Binder design against ribonuclease VapC

The target is ribonuclease VapC from Spirochaetota.

Target sequence: MILWDVNLWVYAFRSDSPLHRIAHAELDRGSRSGDAYLFCPLVAASFLRLVTNPRIFVRPSGIEEAWAFADALESRERAVRADLDPMTYGVFKHVCLIAKAAGNRVPDALLASIAIRHGATFVTADRGFGRFAGLACRYLDA

Starting minibinder: SEAELERDFEALWAAHVAQGANELRPPDPDDPDDEDAAGRLTDEDRYEYRRLQIPFLREARRQARQ

Predicted structure:
């Protein structure tokens, strides 16, 4: 079971992004073969916000293209929908308090908590996720 | 070092802000909550942009040390 960092969705979707090729290969291979992967609506929502935001991408993506990408990931046989349940809330609280996650780091702590709650390996290029105790990371390098 | 990465990011962010100022529409005084207007870059925008760019900047410095 794996969970991809939202930034890998962004890299795979935008060909002008810094890590496009490696992220595209990761998502392409992982969505068609390999381990089951978590599909989380919170990750999809974050992806949609980021790629359509002109303050992040000066030439933002169209919302229809972004939804088509998210739908393709949601529709795969290996996609497992991640439910937000009371146990996830408890893990999230614990992760935040131990890592002292506040402000902008709170959404990152939630991603880590979803992976921990479901026993998933979190796949990311952001080594900052090493701050979350109990998170199993696999790092993509350029 | 982390200090060097932070300086690289500050330069990249400054360039991004300048490009956005040329392409974002002017602030509308009748819509103070318009987040897409020029001059509405937020701390959250900077944080998200940084998270997207830091892995690339770190790799570039690693290669330059060779």
């Amino acid at each position: 079971m794996i969970l991809w960092d939202v930034n890998l969705w962004v890299y795979a979707f935008r060909s002008d992004s810094p890590l496009h090729r490696i992220a595209h290969a990761e998502l392409d291979r992982g969505s068609r073969s390999g381990d089951a992967y978590l599909f989380c609506p919170l990750v999809a929502a974050s992806f949609l916000r980021l790629v359509t935001n002109p303050r992040i991408f000066v030439r933002p993506s169209g919302i229809e293209e972004a939804w088509a990408f998210a739908d393709a990931l949601e529709s795969r046989e290996r996609a497992v929908r991640a439910d937000l349940d009371p146990m996830t809330y408890g893990v999230f609280k614990h992760v935040c308090l131990i890592a002292k996650a506040a402000g902008n780091r709170v959404p990152d702590a939630l991603l880590a908590s979803i992976a921990i709650r479901h026993g998933a390996t979190f796949v990311t290029a952001d080594r900052g996720f090493g701050r979350f105790a109990g998170l199993a990371c696999r790092y993509l390098d350029a | 070092s982390e200090a060097e990465l932070e300086r690289d990011f500050e330069a990249l962010w400054a360039a991004h802000v300048a490009q956005g100022a040329n392409e974002l529409r002017p602030p509308d005084p009748d819509d103070p909550d318009d987040e897409d207007a020029a001059g509405r870059l937020t701390d959250e925008d900077r944080y998200e942009y940084r998270r997207l760019q830091i892995p690339f900047l770190r790799e570039a410095r690693r290669q330059a040390r060779q």

All structures and binding effects here are computed rather than measured, and may be mistaken.

Variant 1. The replacements are E23->R and L41->F. Binder E23, in the first helix, rests against target V58, and loop residue L41 against target R55. Swapping them in is predicted to give a much stronger binder, and both carry forward. R23 keeps its contact and adds a hydrogen bond to the backbone of target P54, F41 still lies against target R55, and binder D45 gains a hydrogen bond to target N53. Arginine's reach and a broader aromatic surface may both help.

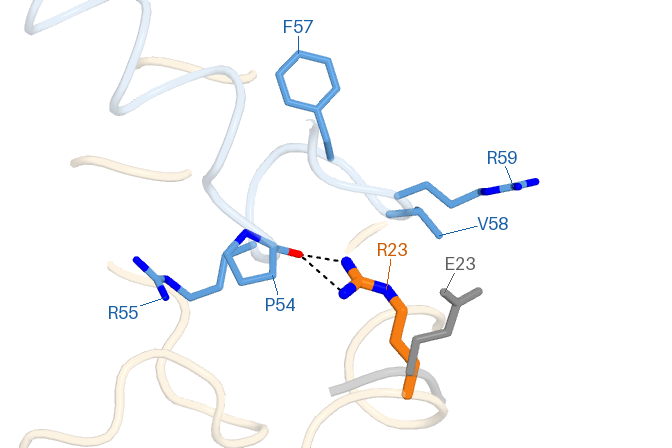
E23->R near target P54, R55 and V58, with the old side chain gray, the new one orange and target residues blue. Throughout, dashed lines are the polar contacts of just the one model drawn; a bond that most other predictions lack is treated as absent in the text.

Variant 2. E48->L and R51->G alter the second helix, where E48 touches target L50, and R51 lies against target F129 and forms salt bridges with target D5, D108 and D126. The predicted interaction is weakened, so neither is kept. L48 preserves its contact, but G51 offers only a backbone hydrogen bond to target N7. Leaving the acidic cluster without a positive partner is the likely cost.

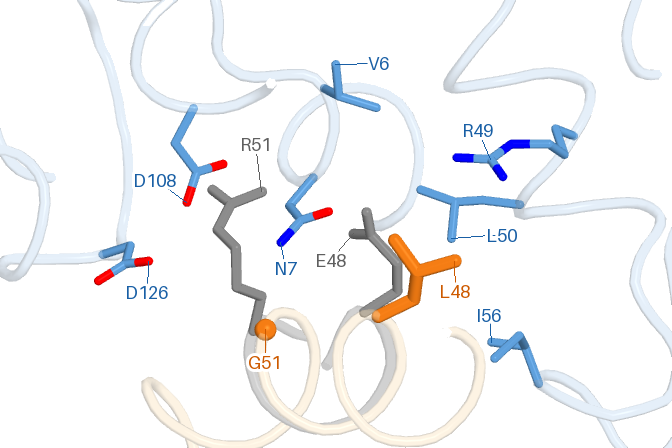
R51->G and E48->L near target N7, L50, D108 and D126.

Variant 3. Next come E48->D, beside target L50, and F56->E, where the ring touches target P18. With both present, the binder's hold is expected to tighten, and this becomes the best design so far. D48 adds a salt bridge to target R49. E56 lies along target Y11, P18 and L19 and hydrogen-bonds to target S17. Either new polar link could contribute.

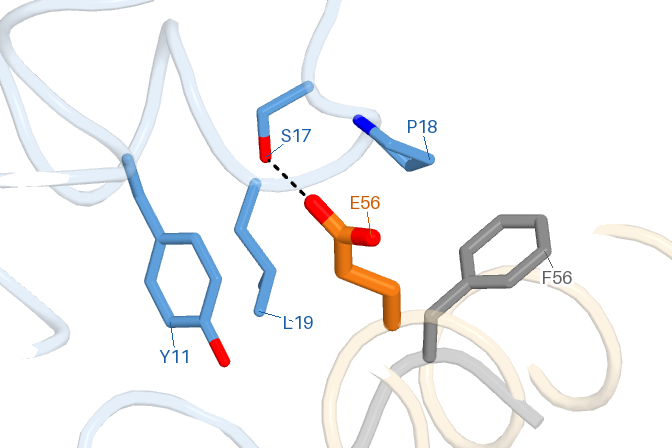
F56->E among target Y11, S17, P18 and L19.

Variant 4. D48->N removes the charge paired with target R49, and E59->A shortens a side chain resting on target L19. This pair is predicted to bind about as well as the best design so far, which stays. N48 retains contact with target L50 but loses the salt bridge, and A59 only grazes target L19. That bridge therefore seems dispensable here.

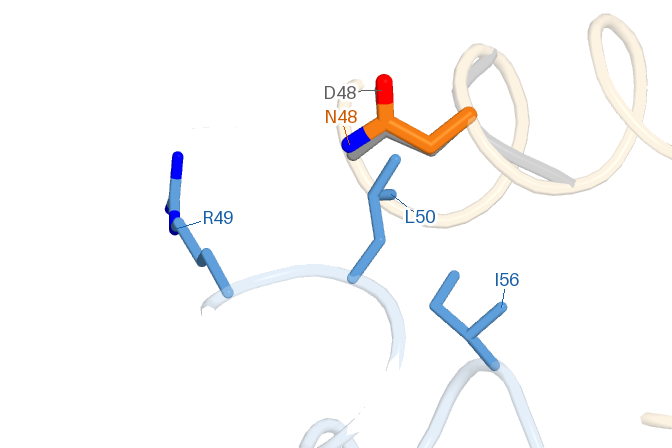
D48->N beside target R49, L50 and I56.

Variant 5. This combines R23->Q, E35->R and A37->S. R23 engages target P54 and V58, the backbone of loop residue E35 hydrogen-bonds to target R55, and A37 has no stable partner. The prediction places the variant far below the best design so far, and it is dropped. No reliable bound arrangement emerges, so any explanation is tentative: glutamine may lack arginine's reach, or R35 may repel target R55.

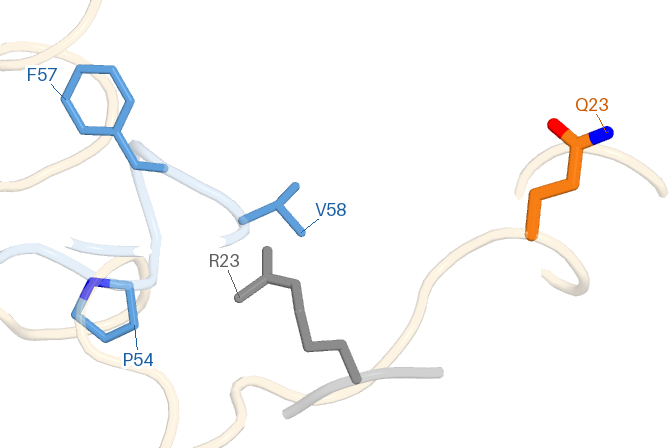
R23->Q overlaid on the earlier design's pose, near target P54, F57 and V58.

Variant 6. The replacements are Q19->E, Q53->M and E59->Y. Q19 brushes target V58, Q53 has no lasting contact, and E59 touches target L19. Swapping in all three is predicted to make a stronger binder, and they carry forward. E19 settles against target V58, M53 still has no partner, and Y59 covers target P18, L19 and I22. A ring on this nonpolar patch is a plausible source of the gain, though it is not tested alone.

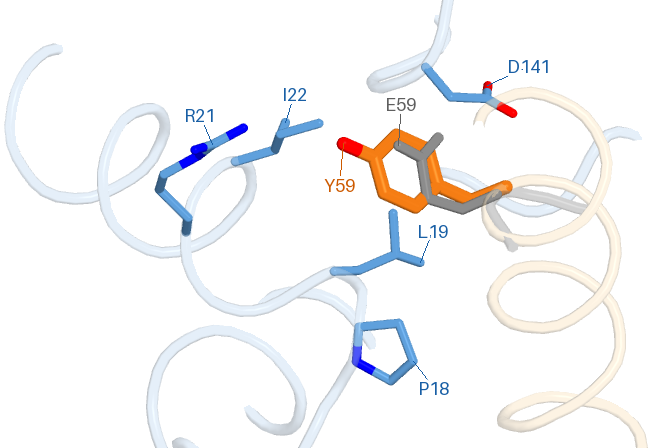
E59->Y beside target P18, L19 and I22.

Variant 7. D45->W, P55->W and R62->K all fall in the second helix. D45 forms a salt bridge with target R55, P55 sits against target A125 and D126, and R62 is near the similarly charged target R127. The modelled interaction is greatly weakened, and the variant is set aside. Its placement on the target is uncertain. The bulky tryptophans may not fit, and W45 cannot supply an acidic partner.

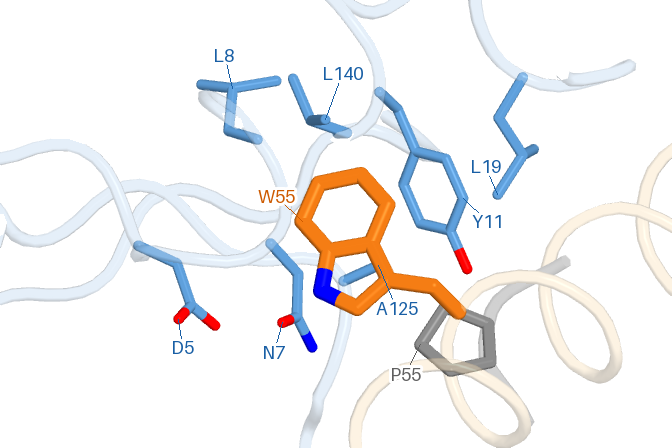
P55->W near target N7, Y11, L19 and A125.

Variant 8. E19->F, D45->S and E56->K replace acids that contact, respectively, target V58, target R55 and the target patch around S17. With these present, the hold is expected to loosen sharply, so none is kept. F19 still touches target V58, but S45 loses the salt bridge, and K56 loses the hydrogen bond to target S17 and the contact with L19. Binder R23 also disengages. The missing polar links probably matter, although their shares cannot be separated.

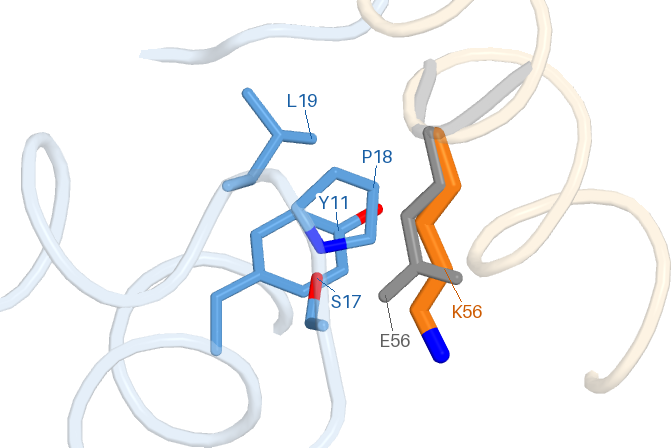
E56->K near target Y11, S17, P18 and L19.

Variant 9. D45->E lengthens the acid paired with target R55, and Y59->H shrinks the ring covering target P18, L19 and I22. Predicted binding is about the same, and the best design so far is unchanged. E45 keeps the salt bridge, suggesting that charge matters more than length. H59 no longer reaches target I22, while the binder's loop gains backbone hydrogen bonds to target R55 that may compensate.

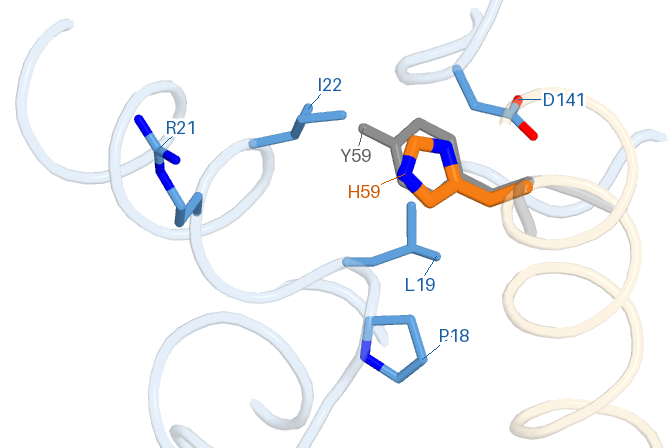
Y59->H beside target P18, L19 and I22.

Variant 10. This combines R40->A, D45->S and L52->M. R40 skims target R55, D45 pairs with it, and L52 nestles among target N7, V10, Y11 and F57. The calculation puts the variant below the best design so far, and it is discarded. A40 makes a backbone hydrogen bond to target R55, but S45 gives up the salt bridge, and M52 trades target N7 and V10 for I56. Both the lost charge and a poorer pocket fit may count.

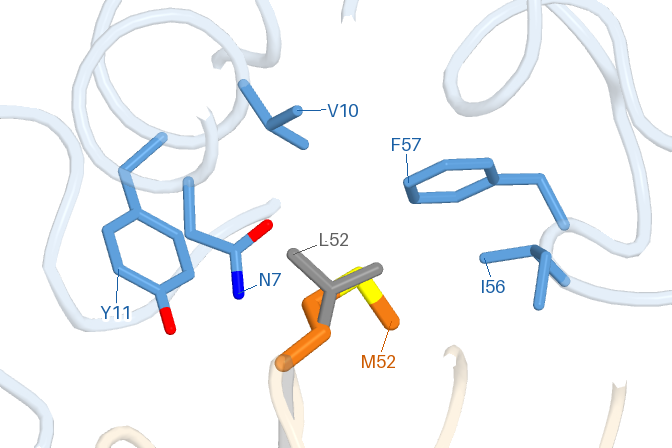
L52->M among target N7, V10, Y11, I56 and F57.

Variant 11. The replacements are R23->W, M53->H and E56->F. R23 contacts target P54 and V58, M53 has no steady partner, and E56 hydrogen-bonds to target S17. Swapping them in is predicted to leave a weaker binder, so they are not adopted. W23 preserves arginine's contacts, and H53 remains unengaged. F56 covers the same patch as glutamate without the hydrogen bond, and binder Y59 slips off target P18. This hints that position 56 needs more than surface coverage.

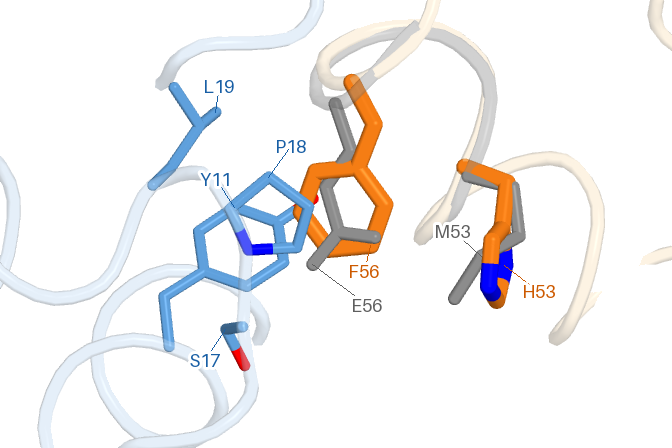
E56->F and M53->H, with target Y11, S17, P18 and L19.

Variant 12. R7->A and D36->N alter residues with little or no target contact, while Y47->E replaces a ring that lies against target N104, R105 and D108 and hydrogen-bonds to the last. The computed interaction is weakened, and the variant is dropped. None of the new residues makes a steady contact, and binder R51 loses its salt bridge to target D5. Tyrosine may thus both bind directly and support R51, whereas glutamate could be repelled by target D108.

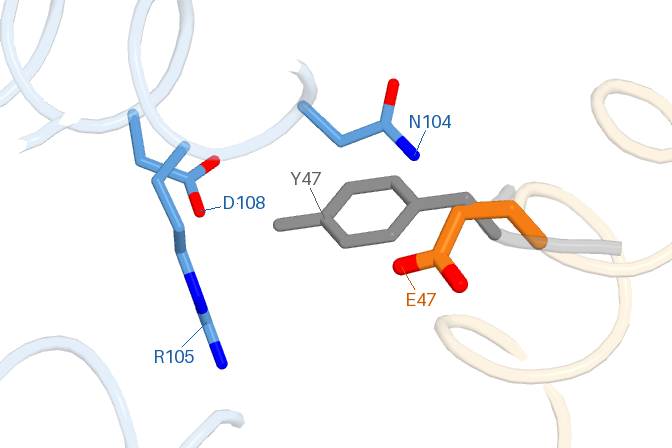
Y47->E near target N104, R105 and D108.

Variant 13. L52->M and E56->F are now paired, replacing the leucine in the pocket by target V10 and the glutamate bonded to target S17. With both present, the hold is predicted to loosen greatly, and neither is kept. M52 loses side-chain packing with target N7, V10 and Y11, F56 touches only target P18, and binder Y59 leaves target P18 and I22. Changing residues on successive turns seems to unseat this stretch of helix.

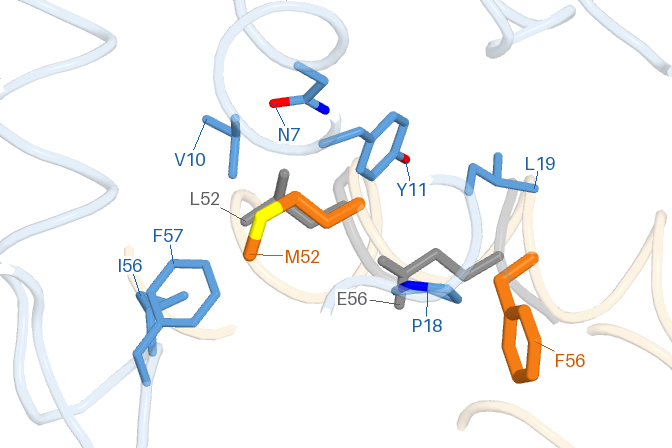
L52->M and E56->F near target N7, V10, Y11, P18 and F57.

Variant 14. R40->K changes a loop residue that grazes target R55, and R62->H changes one close to the positive charge of target R127. This pair is expected to bind much like the best design so far, which is retained. K40 remains marginal, H62 touches target A142, and binder R58 meets target R127. Any relief from charge repulsion at this edge appears to matter little.

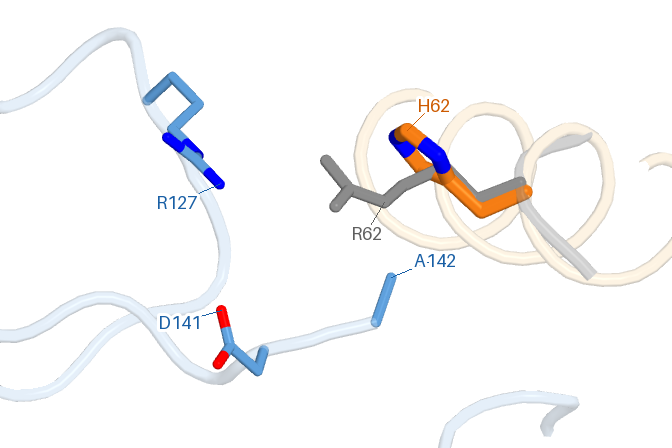
R62->H near target R127, D141 and A142.

Variant 15. E35->Q alters the residue whose backbone bonds to target R55, and P55->Y enlarges the one against target A125 and D126. The prediction puts the variant far below the best design so far, and it is discarded. Q35 keeps its bond, and Y55 keeps proline's contacts while adding a hydrogen bond to target D126. The contacts do not explain the decline; crowding or the loss of proline's effect on helix shape might.

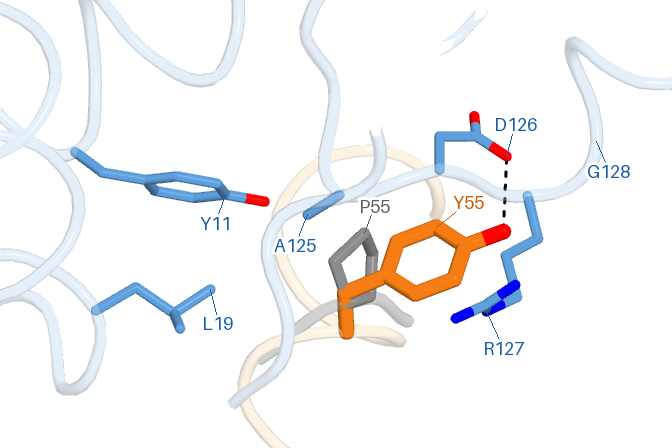
P55->Y near target Y11, A125, D126 and R127.

Variant 16. The same positions receive E35->D and P55->I, replacing the partners of target R55 and of target A125 and D126. Swapping these in is predicted to give a weaker binder, so neither carries forward. D35 has no stable contact. I55 additionally reaches target Y11, but binder Y47 loses its hydrogen bond to target D108. A larger residue at 55 may shift the helix, though the loop replacement could also contribute.

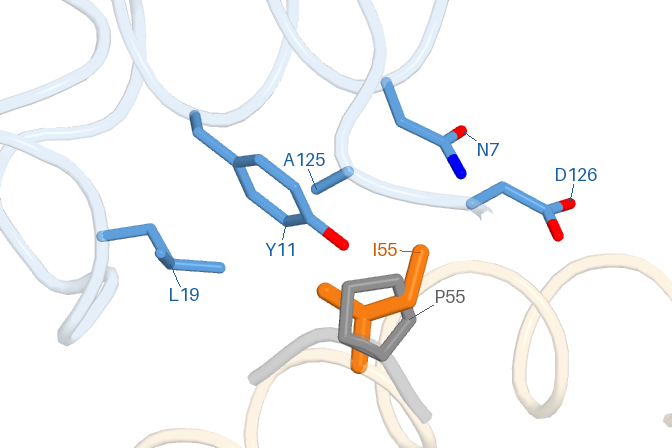
P55->I near target Y11, A125 and D126.

Variant 17. Y47->N removes the ring against target N104, R105 and D108, and D48->S removes the acid touching target R49 and L50. The modelled interaction is weakened, and the best design so far stands. N47 reaches only target N104, S48 hydrogen-bonds to target R49, and binder R51 again loses target D5. Since variant 4 tolerates an uncharged residue at 48, the missing tyrosine is the likelier cause.

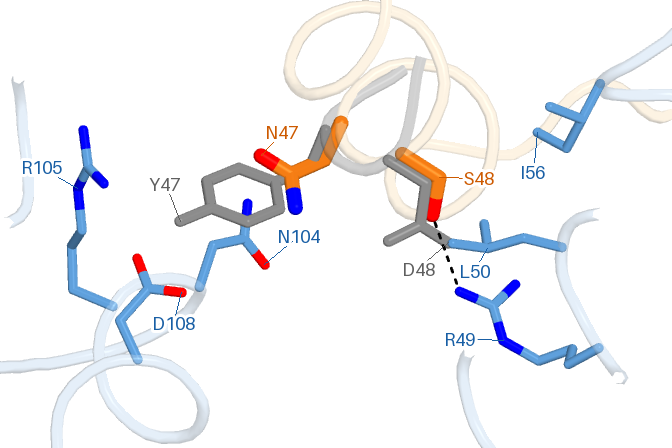
Y47->N and D48->S near target R49, L50, N104 and D108.

Variant 18. Y47->E and Y59->E replace the rings on the target's N104, R105 and D108 patch and its P18, L19 and I22 patch. With both present, the hold is expected to loosen, and they are not kept. E47 merely brushes target N104, E59 touches only target L19, and binder R51 once more loses its bridge to target D5. Glutamate apparently covers neither surface as well as tyrosine.

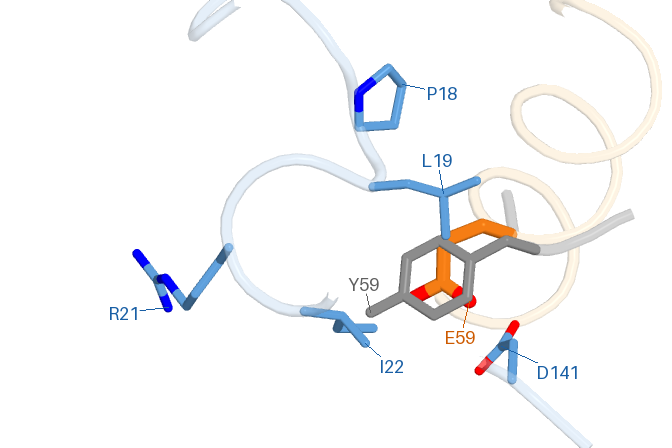
Y59->E beside target P18, L19 and I22.

The best design overall is variant 6, carrying Q19->E, E23->R, L41->F, E48->D, Q53->M, F56->E and E59->Y. It has a confidently modelled interface and is predicted to bind much more strongly than the starting design.

Final sequence: SEAELERDFEALWAAHVAEGANRLRPPDPDDPDDEDAAGRFTDEDRYDYRRLMIPELRYARRQARQ

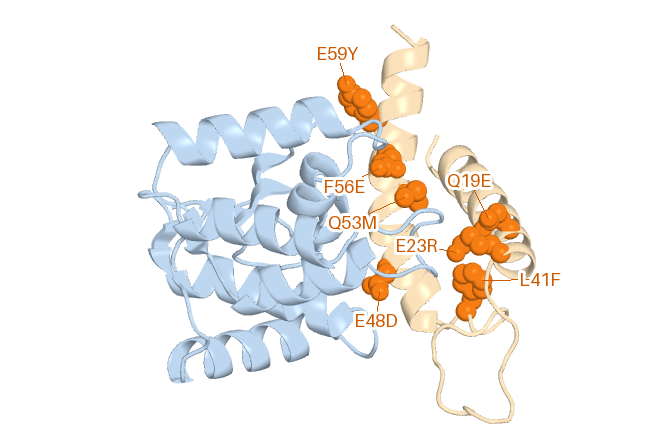
The final complex, with the target pale blue, the binder pale orange and side chains that differ from the start as orange spheres.

For this target, the predictions favor a binder anchored by its second helix, although replacements are always tested in groups and individual roles are inferred. They favor arginine at 51 facing the target's acidic D5, D108 and D126, with tyrosine at 47 beside it. Leucine at 52 suits the pocket around target V10, Y11 and F57, and compact proline at 55 suits target A125. Glutamate at 56 supplies a hydrogen bond to target S17, and a ring at 59 covers target P18 and L19. Around the target's P54 to V58 loop, they favor an acid of either length at binder position 45, together with R23 and F41.

Binder positions 40, 48 and 62 appear more forgiving. The predictions argue against stripping the charge from 45 or 51, removing the ring at 47, putting methionine at 52, enlarging 55, or using phenylalanine or lysine at 56.